Reading a binder interface one trial at a time: a minibinder for an Xre-like helix-turn-helix protein

The target is the antitoxin Xre-like helix-turn-helix domain-containing protein from Idiomarinaceae, and the binder is a minibinder of 94 residues.

Target sequence: MSYALSVNPIVFKERNNAYTLNDDQVAVSRFKRILEEWGVQPALWANILVGISIQTIEAPEQKLDQRLTPDQRERLFLVASYDDALKALFLQEQHRREWIQNKHQSLDGYSPLDILTCGSLLAMDELNDYLQRIIRS

Starting design: SKEVRKEIAELAKEKAKETQKMLGLEVDEKILEENKDDVYDKAKEIVEKGEDVEKAIEEYLKEQPNGNSPDLYILARKMLELVREYYDYVQNNN

In silico complex, binder last:
């Protein structure tokens, strides 16, 4: 059985080429606010947004001076997607924090935070698929 | 009608249970069962008045004894989805 591509390569390139430095700075700023709401320690931020220093994540308008890579943009998109999904599932910020940080049997005993900080974009995409399946149920 | 209300409220309860199980949460079926009819009435009001969903649900839950529970929030969200689908169906078939 052959695989069908889930990503259109031309659309992907066009989307990434359209991002400006300012767009990237805004997206990193949103990423920081989301992680703060989840109670994620700053020491872990660079494990999620791989290749960008904690100092840059803290102040992207001042310190991000190069456009992000497509891999980095995908990581920011996935984190924003989790935030949207969790807000549709949990009204209370504390419950969203707990869900992100707690280990779940449905995730093979890992926490969402374990998945986010492991460095694998594939693992992050799998977590997004999991949340989207829950939302659609 | 009363039959539609009962059917939607029961389906919303079952969908809320499934959602919570998929999230790895414990389900308080008593909270779901005890509140499903009241949550239906609130969801109907939200849809009929075109209210802001987030504000209206938040205000409603502040007045409930178990308003901080994930059970009630998820039930309210699923109920609102089903009530909207029903109203859309009725509108498109009349």
């Amino acid at each position: 059985m052959s695989y069908a591509l889930s990503v259109n390569p031309i659309v992907f390139k066009e989307r990434n080429n359209a991002y400006t430095l300012n767009d990237d700075q805004v997206a990193v700023s949103r990423f920081k606010r989301i992680l703060e709401e989840w109670g994620v320690q700053p020491a872990l931020w660079a494990n999620i947004l791989v290749g960008i220093s904690i100092q840059t994540i803290e102040a992207p308008e001042q310190k991000l001076d190069q456009r992000l890579t497509p891999d980095q943009r995908e990581r920011l998109f996935l984190v924003a997607s989790y935030d949207d999904a969790l807000k549709a599932l949990f009204l209370q910020e504390q419950h969203r924090r707990e869900w992100i940080q707690n280990k779940h049997q449905s995730l093979d005993g890992y926490s969402p935070l374990d998945i986010l900080t492991c460095g694998s974009l594939l693992a992050m995409d799998e977590l997004n698929d999991y949340l989207q399946r829950i939302i659609r149920s | 009608s009363k039959e539609v209300r009962k059917e939607i409220a029961e389906l919303a309860k079952e969908k809320a249970k499934e959602t919570q199980k998929m999230l790895g949460l414990e389900v308080d079926e008593k909270i779901l069962e005890e509140n499903k009819d009241d949550v239906y009435d609130k969801a109907k009001e939200i849809v009929e008045k075109g209210e802001d969903v987030e504000k209206a649900i938040e205000e409603y839950l502040k007045e409930q004894p178990n308003g901080n529970s994930p059970d009630l929030y998820i039930l309210a969200r699923k109920m609102l989805e089903l009530v909207r689908e029903y109203y859309d169906y009725v509108q498109n078939n009349n």

Every structure and every effect on binding described here was computed by a structure prediction model and its scoring of the interface; nothing was measured. Each trial was compared with the reference, meaning the best design up to that point.

Trial 1 combined two swaps, Met22 to Leu and Arg77 to Phe; the predicted effect was strongly unfavorable for binding, and the reference stayed as it was. In the reference, binder Met22, in helix 1, made a backbone hydrogen bond to target Tyr130 and packed against target Ile134. Arg77, in helix 4, only grazed target Lys87 and Ala88. The model could not place the variant with confidence, so its new contacts cannot be read, nor the blame divided.

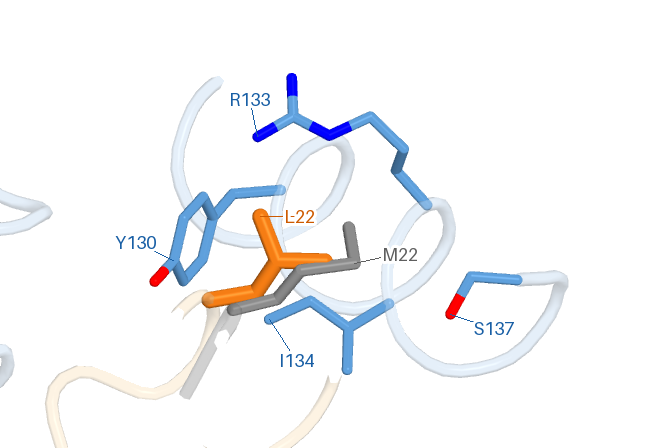
Binder Met22 (gray) changed to Leu (orange), with target Tyr130, Arg133, Ile134 and Ser137 in blue. Here and below, any dashes link polar atoms that lie close in one sampled model; a bond that most other predictions lack is treated as absent in the text.

Trial 2 paired Asn68 to Gly with Tyr73 to Phe. With these swaps, the predicted affinity of the binder moved upward, and both were carried forward. Asn68, in a loop, had hydrogen-bonded to target Gln92; Gly68 instead made a backbone hydrogen bond to target His95. In helix 4, Tyr73 had reached the backbone of target Lys87 with its side chain while packing on target Leu89, Phe90 and Leu91. Phe73 gave up that hydrogen bond, kept the packing and added target Ala88. An aromatic ring without a polar group may suit this greasy surface, though the two swaps were not separated.

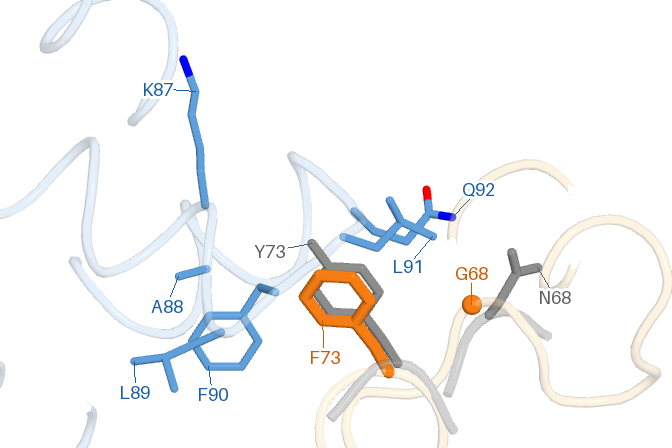
Binder Tyr73 to Phe and Asn68 to Gly, shown with target Lys87, Ala88, Leu89, Phe90, Leu91 and Gln92.

Trial 3 joined Pro70 to Gln with Arg77 to Glu, and the variant's predicted affinity probably sank below the reference, which was kept. Pro70, in helix 4, had packed on target Phe90 and His95. Gln70 held on to Phe90 and gained side-chain hydrogen bonds to the backbone of Leu89 and Leu91, but lost His95. Glu77 no longer touched the target steadily, and elsewhere binder Leu23 lost its packing on target Trp99. The new hydrogen bonds apparently did not make up for the lost packing.

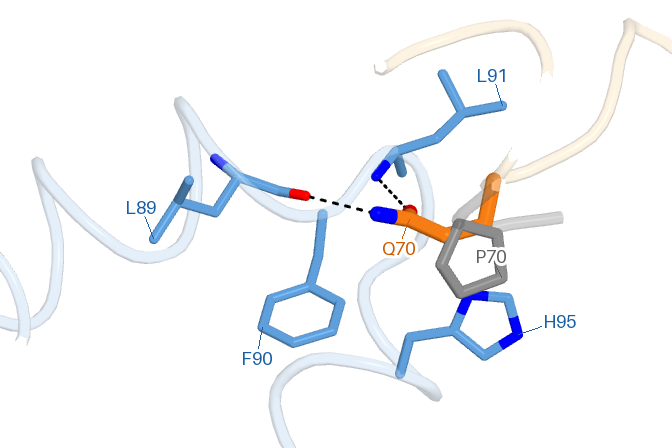
Binder Pro70 to Gln, with target Leu89, Phe90, Leu91 and His95.

Trial 4 tested Met22 to Gln with Ser69 to Val. Predicted affinity stayed about the same, and neither swap was kept. Gln22 preserved the backbone hydrogen bond to target Tyr130 and the packing on Ile134. It lost contact with target Arg133 but gained a hydrogen bond to Ser137, a trade that may explain the even result. Residue 69, in the loop before helix 4, brushed target His95 before and after.

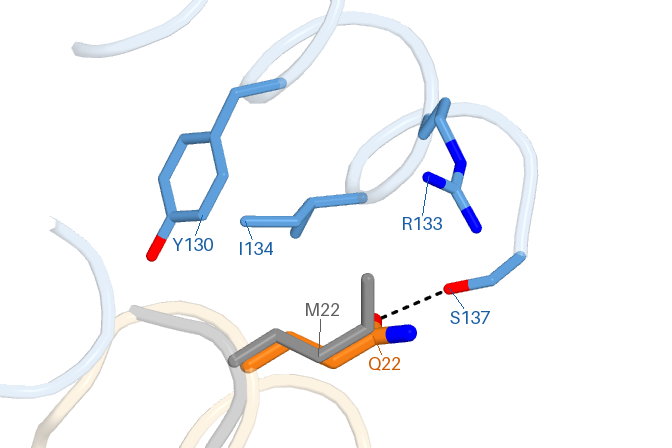
Binder Met22 to Gln, with target Tyr130, Arg133, Ile134 and Ser137.

Trial 5 made three swaps in helix 4, Pro70 to Ala, Phe73 to Trp and Arg77 to Ile; the predicted effect was strongly unfavorable for binding, and the reference stood. Ala70 kept target Phe90 but lost His95. Trp73 gained a side-chain hydrogen bond to the backbone of target Leu89, yet lost its packing on Ala88 and Leu89. Ile77 made only light contact. One inference is that the larger Trp ring fitted less well than Phe, but the three swaps cannot be told apart.

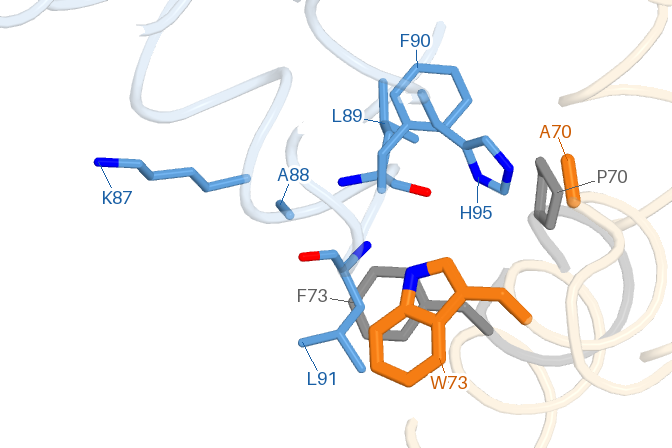
Binder Phe73 to Trp and Pro70 to Ala, with target Lys87, Ala88, Leu89, Phe90, Leu91 and His95.

Trial 6 brought together Glu18 to Thr, Thr19 to Ala and Asp37 to Glu. With them, the predicted affinity of the binder moved upward, and all three were carried forward. Residues 18 and 19, in helix 1, had at most light contact with the target, near Ile134 and Ser137; residue 37, in helix 2, had none. Elsewhere, binder Ile74 now packed on target Leu89 and the Lys78 side chain hydrogen-bonded to the backbone of Ile134, while Gly68 lost its bond to His95. Removing the negative charge of Glu18 near the target's end may have helped, but that is a guess.

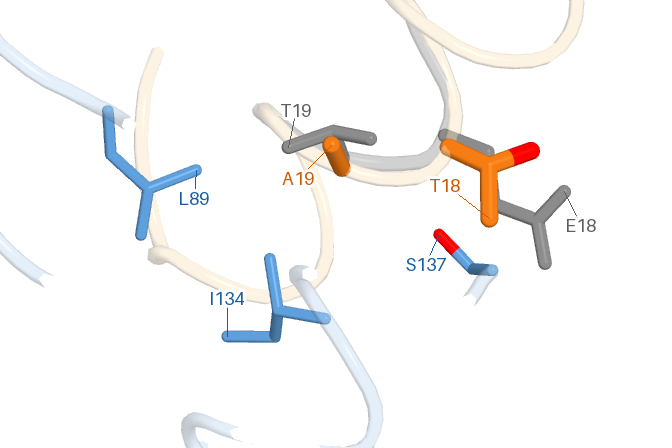
Binder Thr19 to Ala and Glu18 to Thr, with target Leu89, Ile134 and Ser137.

Trial 7 put in Leu23 to Phe, Gly68 to Arg and Glu81 to Gln, and the variant's predicted affinity probably sank far below the reference, which was kept. Leu23, in helix 1, sat among target Leu89, Phe90, Trp99 and Ile134, with a backbone hydrogen bond to Trp99. Gly68 lightly touched Gln92 and His95, and Glu81, in helix 4, lightly touched Ile135. The variant's pose was too uncertain to read. Phe is larger than Leu and may have crowded a well-filled site.

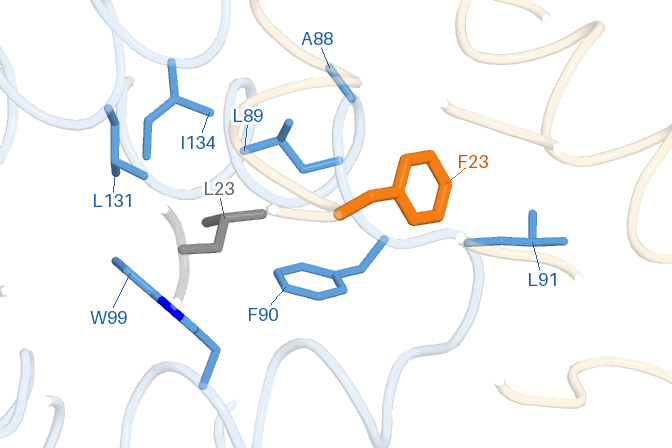
Binder Leu23 to Phe, the variant laid onto the earlier design's pose, with target Ala88, Leu89, Phe90, Trp99, Leu131 and Ile134.

Trial 8 tried Gly24 to Phe with Glu81 to Gln. Predicted affinity went down by a wide margin, and the reference was unchanged. Gly24, in the loop after helix 1, had grazed target Ser106, and Glu81 had grazed Ile135. No dependable pose emerged for the variant. A large ring where there had been no side chain is a plausible source of trouble.

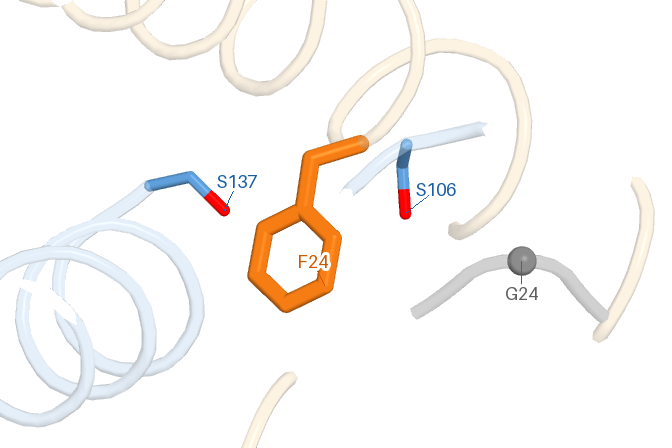
Binder Gly24 to Phe, the variant laid onto the earlier design's pose, with target Ser106 and Ser137.

Trial 9 paired Phe73 to Leu with Lys78 to Arg; the predicted effect was strongly unfavorable for binding, and neither swap was kept. Phe73 had packed on target Ala88, Leu89, Phe90 and Leu91, while the Lys78 side chain hydrogen-bonded to the backbone of Ile134, Ile135 and Ser137. The model was unsure where the variant sat. Leu is greasy but lacks the ring, and Arg keeps the charge but is bulkier; either change could have mattered.

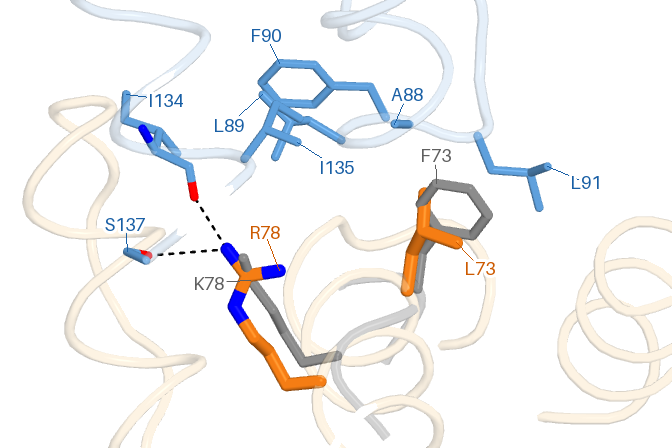
Binder Phe73 to Leu and Lys78 to Arg, with target Ala88, Leu89, Phe90, Leu91, Ile134, Ile135 and Ser137.

Trial 10 combined Leu23 to Asp, Leu61 to Gln and Arg77 to Met. With these swaps, the predicted affinity of the binder moved far downward, and the reference remained. Leu23 packed among four greasy target residues, Leu61, in helix 3, packed on target Leu91, and Arg77 packed on Ala88. The variant's contacts could not be resolved. Placing a negative charge at position 23, amid nonpolar neighbors, is the likeliest problem.

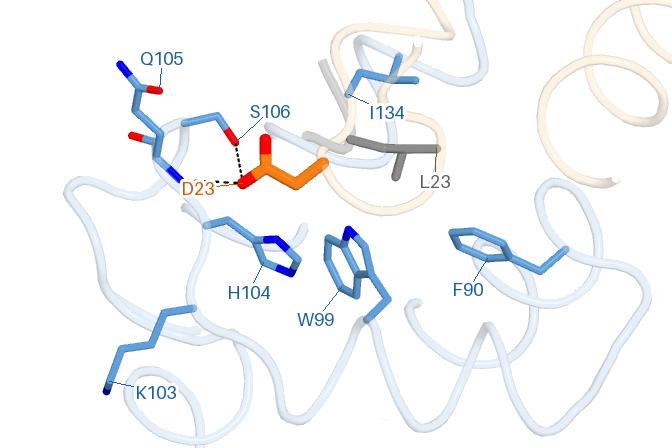
Binder Leu23 to Asp, with target Phe90, Trp99, Lys103, His104, Gln105, Ser106 and Ile134.

Trial 11 introduced Asn35 to Leu, Phe73 to Ile and Lys78 to Phe, and the variant's predicted affinity probably sank far below the reference, which was retained. Asn35, in helix 2, had no steady contact to lose. Phe73 and Lys78 held the same target residues as in trial 9, and again the pose was uncertain. Phe at 78 cannot make the side-chain hydrogen bonds that Lys made, which may have contributed.

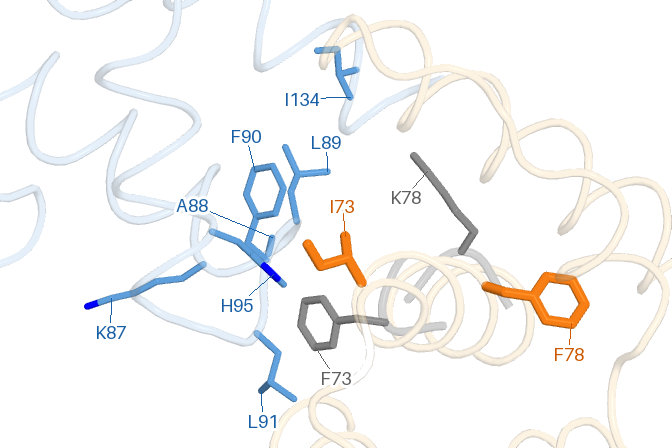
Binder Phe73 to Ile and Lys78 to Phe, the variant laid onto the earlier design's pose, with target Lys87, Ala88, Leu89, Phe90, Leu91, His95 and Ile134.

Trial 12 tested Glu3 to Lys, near the start of helix 1, with Asn94 to Ser, at the binder's last residue. Predicted affinity went up, and both swaps were carried forward. Neither position touched the target steadily before or after, so the contacts do not explain the gain.

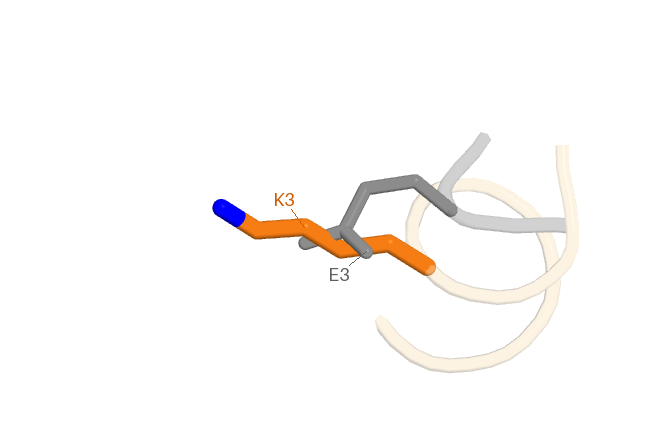
Binder Glu3 to Lys, with no target residue close enough to be drawn.

Trial 13 joined Lys15 to Tyr with Glu81 to Ala; the predicted effect was strongly unfavorable for binding, and the reference held. The Lys15 side chain, in helix 1, had hydrogen-bonded to the backbone of target Ser137, and Glu81 had brushed Ile135. The variant had no trustworthy pose. Tyr is bulky and uncharged, so it may be a poor stand-in for Lys there.

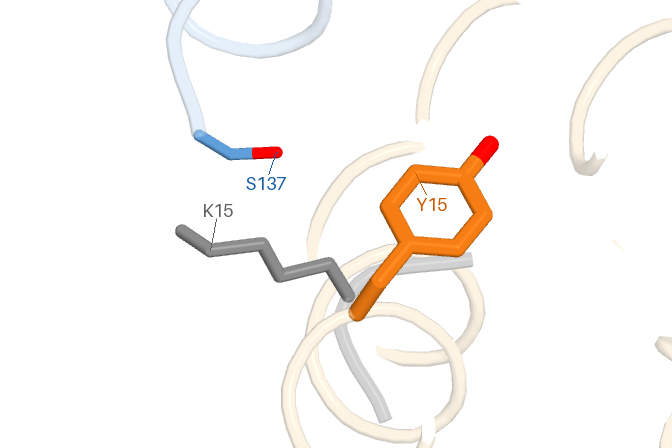
Binder Lys15 to Tyr, the variant laid onto the earlier design's pose, with target Ser137.

Trial 14 paired Phe73 to Tyr with Lys78 to Leu. With both in place, the predicted affinity of the binder moved far downward, and neither was kept. The first swap restored the starting residue at 73, adding a polar group beside greasy target residues. The second removed a side chain that hydrogen-bonded to target Ile134, Ile135 and Ser137. Leu cannot form those bonds, a likely cost, though the uncertain pose leaves the shares unknown.

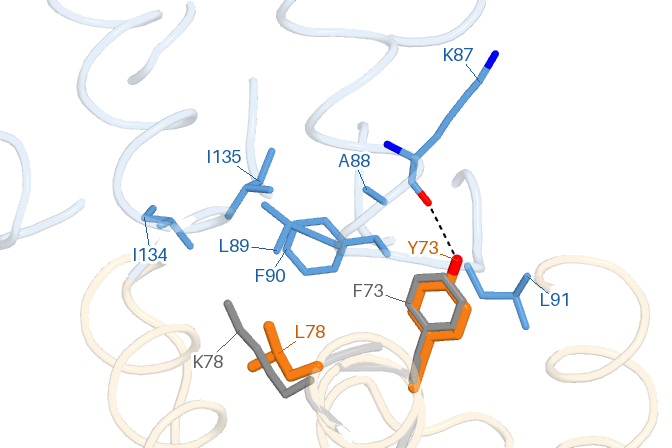
Binder Phe73 to Tyr and Lys78 to Leu, with target Lys87, Ala88, Leu89, Phe90, Leu91, Ile134 and Ile135.

Trial 15 combined Ala19 to Ile with Phe73 to Leu, and the variant's predicted affinity probably sank far below the reference, which was kept. This time the contacts were readable. Ile19 gained packing on target Ile134, and Leu73 still packed on the same four target residues as Phe73. However, binder Leu23 lost target Phe90, and Lys78 lost its bond to the backbone of Ile134. These losses seem modest for so large a drop, which the contacts explain only in part.

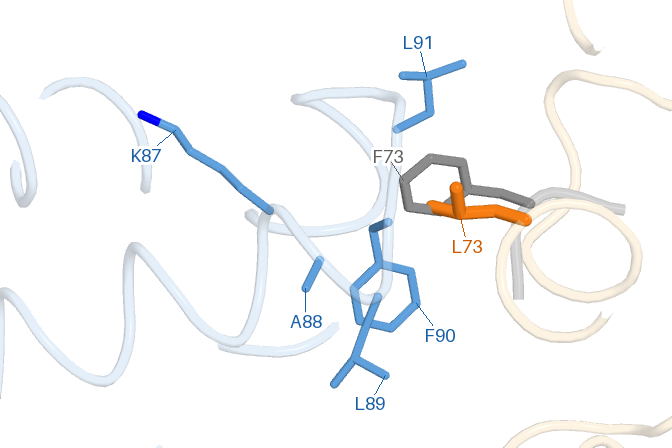
Binder Phe73 to Leu, with target Lys87, Ala88, Leu89, Phe90 and Leu91.

Trial 16 tried Met22 to Leu with Lys78 to Tyr. Predicted affinity went down by a wide margin, and the reference stayed. Leu22 kept the backbone hydrogen bond to target Tyr130 and the packing on Ile134, but lost a backbone bond to Ser106 and contact with Arg133. Tyr78 kept only the bond to the backbone of Ile134, losing those to Ile135 and Ser137. Fewer hydrogen bonds at the target's end is a reasonable explanation.

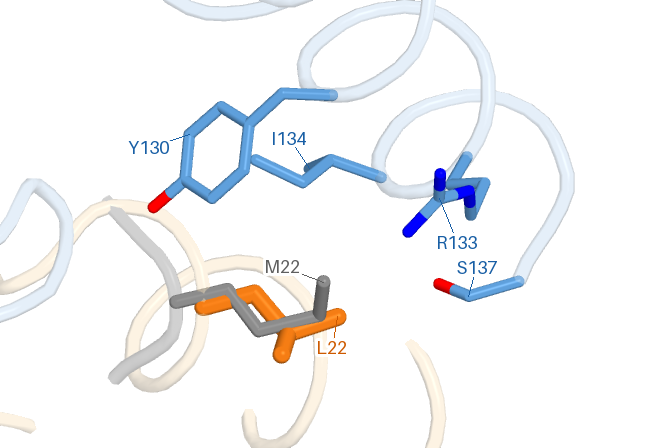
Binder Met22 to Leu, with target Tyr130, Arg133, Ile134 and Ser137.

Trial 17 placed Tyr at three positions, Leu23, Leu61 and Phe73; the predicted effect was strongly unfavorable for binding, and nothing was carried forward. All three had packed on greasy target residues: Leu23 on Leu89, Phe90, Trp99 and Ile134, Leu61 on Leu91, and Phe73 on Ala88 through Leu91. The pose was not reliable. Each swap added a polar group in a nonpolar setting, which may have hurt.

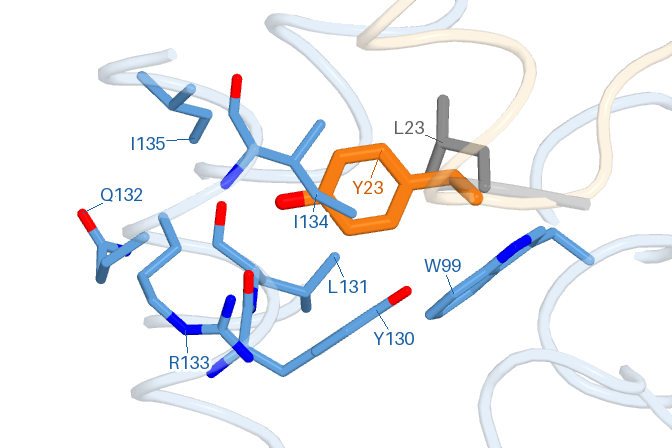
Binder Leu23 to Tyr, the variant laid onto the earlier design's pose, with target Trp99, Tyr130, Leu131, Gln132, Arg133, Ile134 and Ile135.

Trial 18 made the swaps Glu58 to Ala and Glu81 to Asp. With them, the predicted affinity of the binder moved downward, and the reference was kept. Glu58, in helix 3, had packed on target Leu91, which the shorter Ala58 only grazed. Asp81, also shorter than Glu, lost the light touch on Ile135. Lost reach is the simplest inference.

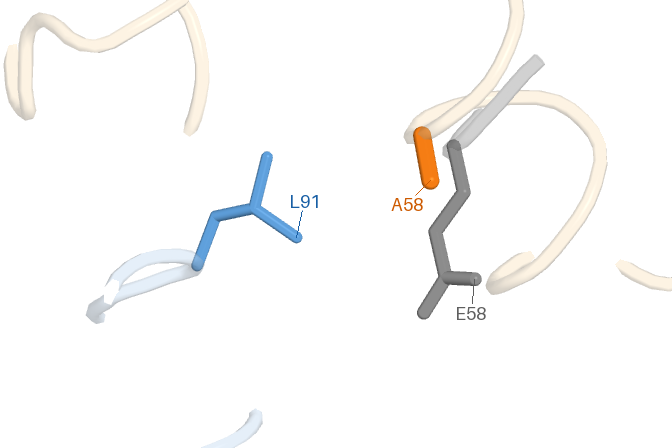
Binder Glu58 to Ala, with target Leu91.

The best design overall was therefore the one from trial 12, predicted to bind far better than the start. It carries Glu3 to Lys, Glu18 to Thr, Thr19 to Ala, Asp37 to Glu, Asn68 to Gly, Tyr73 to Phe and Asn94 to Ser.

Final design: SKKVRKEIAELAKEKAKTAQKMLGLEVDEKILEENKEDVYDKAKEIVEKGEDVEKAIEEYLKEQPNGGSPDLFILARKMLELVREYYDYVQNNS

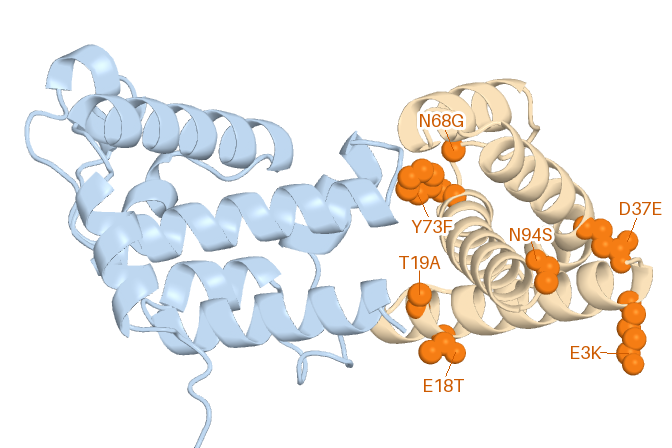
The whole final complex, target in pale blue and binder in pale orange, with the side chains that differ from the start as orange spheres.

What does this target want from a binder? The predictions favor greasy side chains facing target Leu89, Phe90, Leu91, Trp99 and Ile134. Binder position 73 favored Phe: Trp, Leu, Ile and a return to Tyr all fell in losing trials, always with other swaps. Position 23 favored Leu over Phe, Tyr and Asp, and position 61 favored Leu over Gln and Tyr, with the same caution. Pro70 is best left alone, since Gln and Ala there both came with losses.

At the target's last residues, the predictions favor side chains that can hydrogen-bond to the backbone, namely Lys15 and Lys78. Arg, Phe, Leu and Tyr at 78 all appeared in trials that fared far worse, so positive charge alone may not be enough. Position 22 tolerated Gln in place of Met, whereas Leu was present in two large losses.

The predictions also favor keeping Gly24 small and leaving Glu58, Arg77 and Glu81 as they are, though no trial tested any of these alone. Finally, swaps with little or no contact, as in trials 6 and 12, accompanied predicted gains, so positions away from the interface deserve testing too, even when the contacts cannot say why.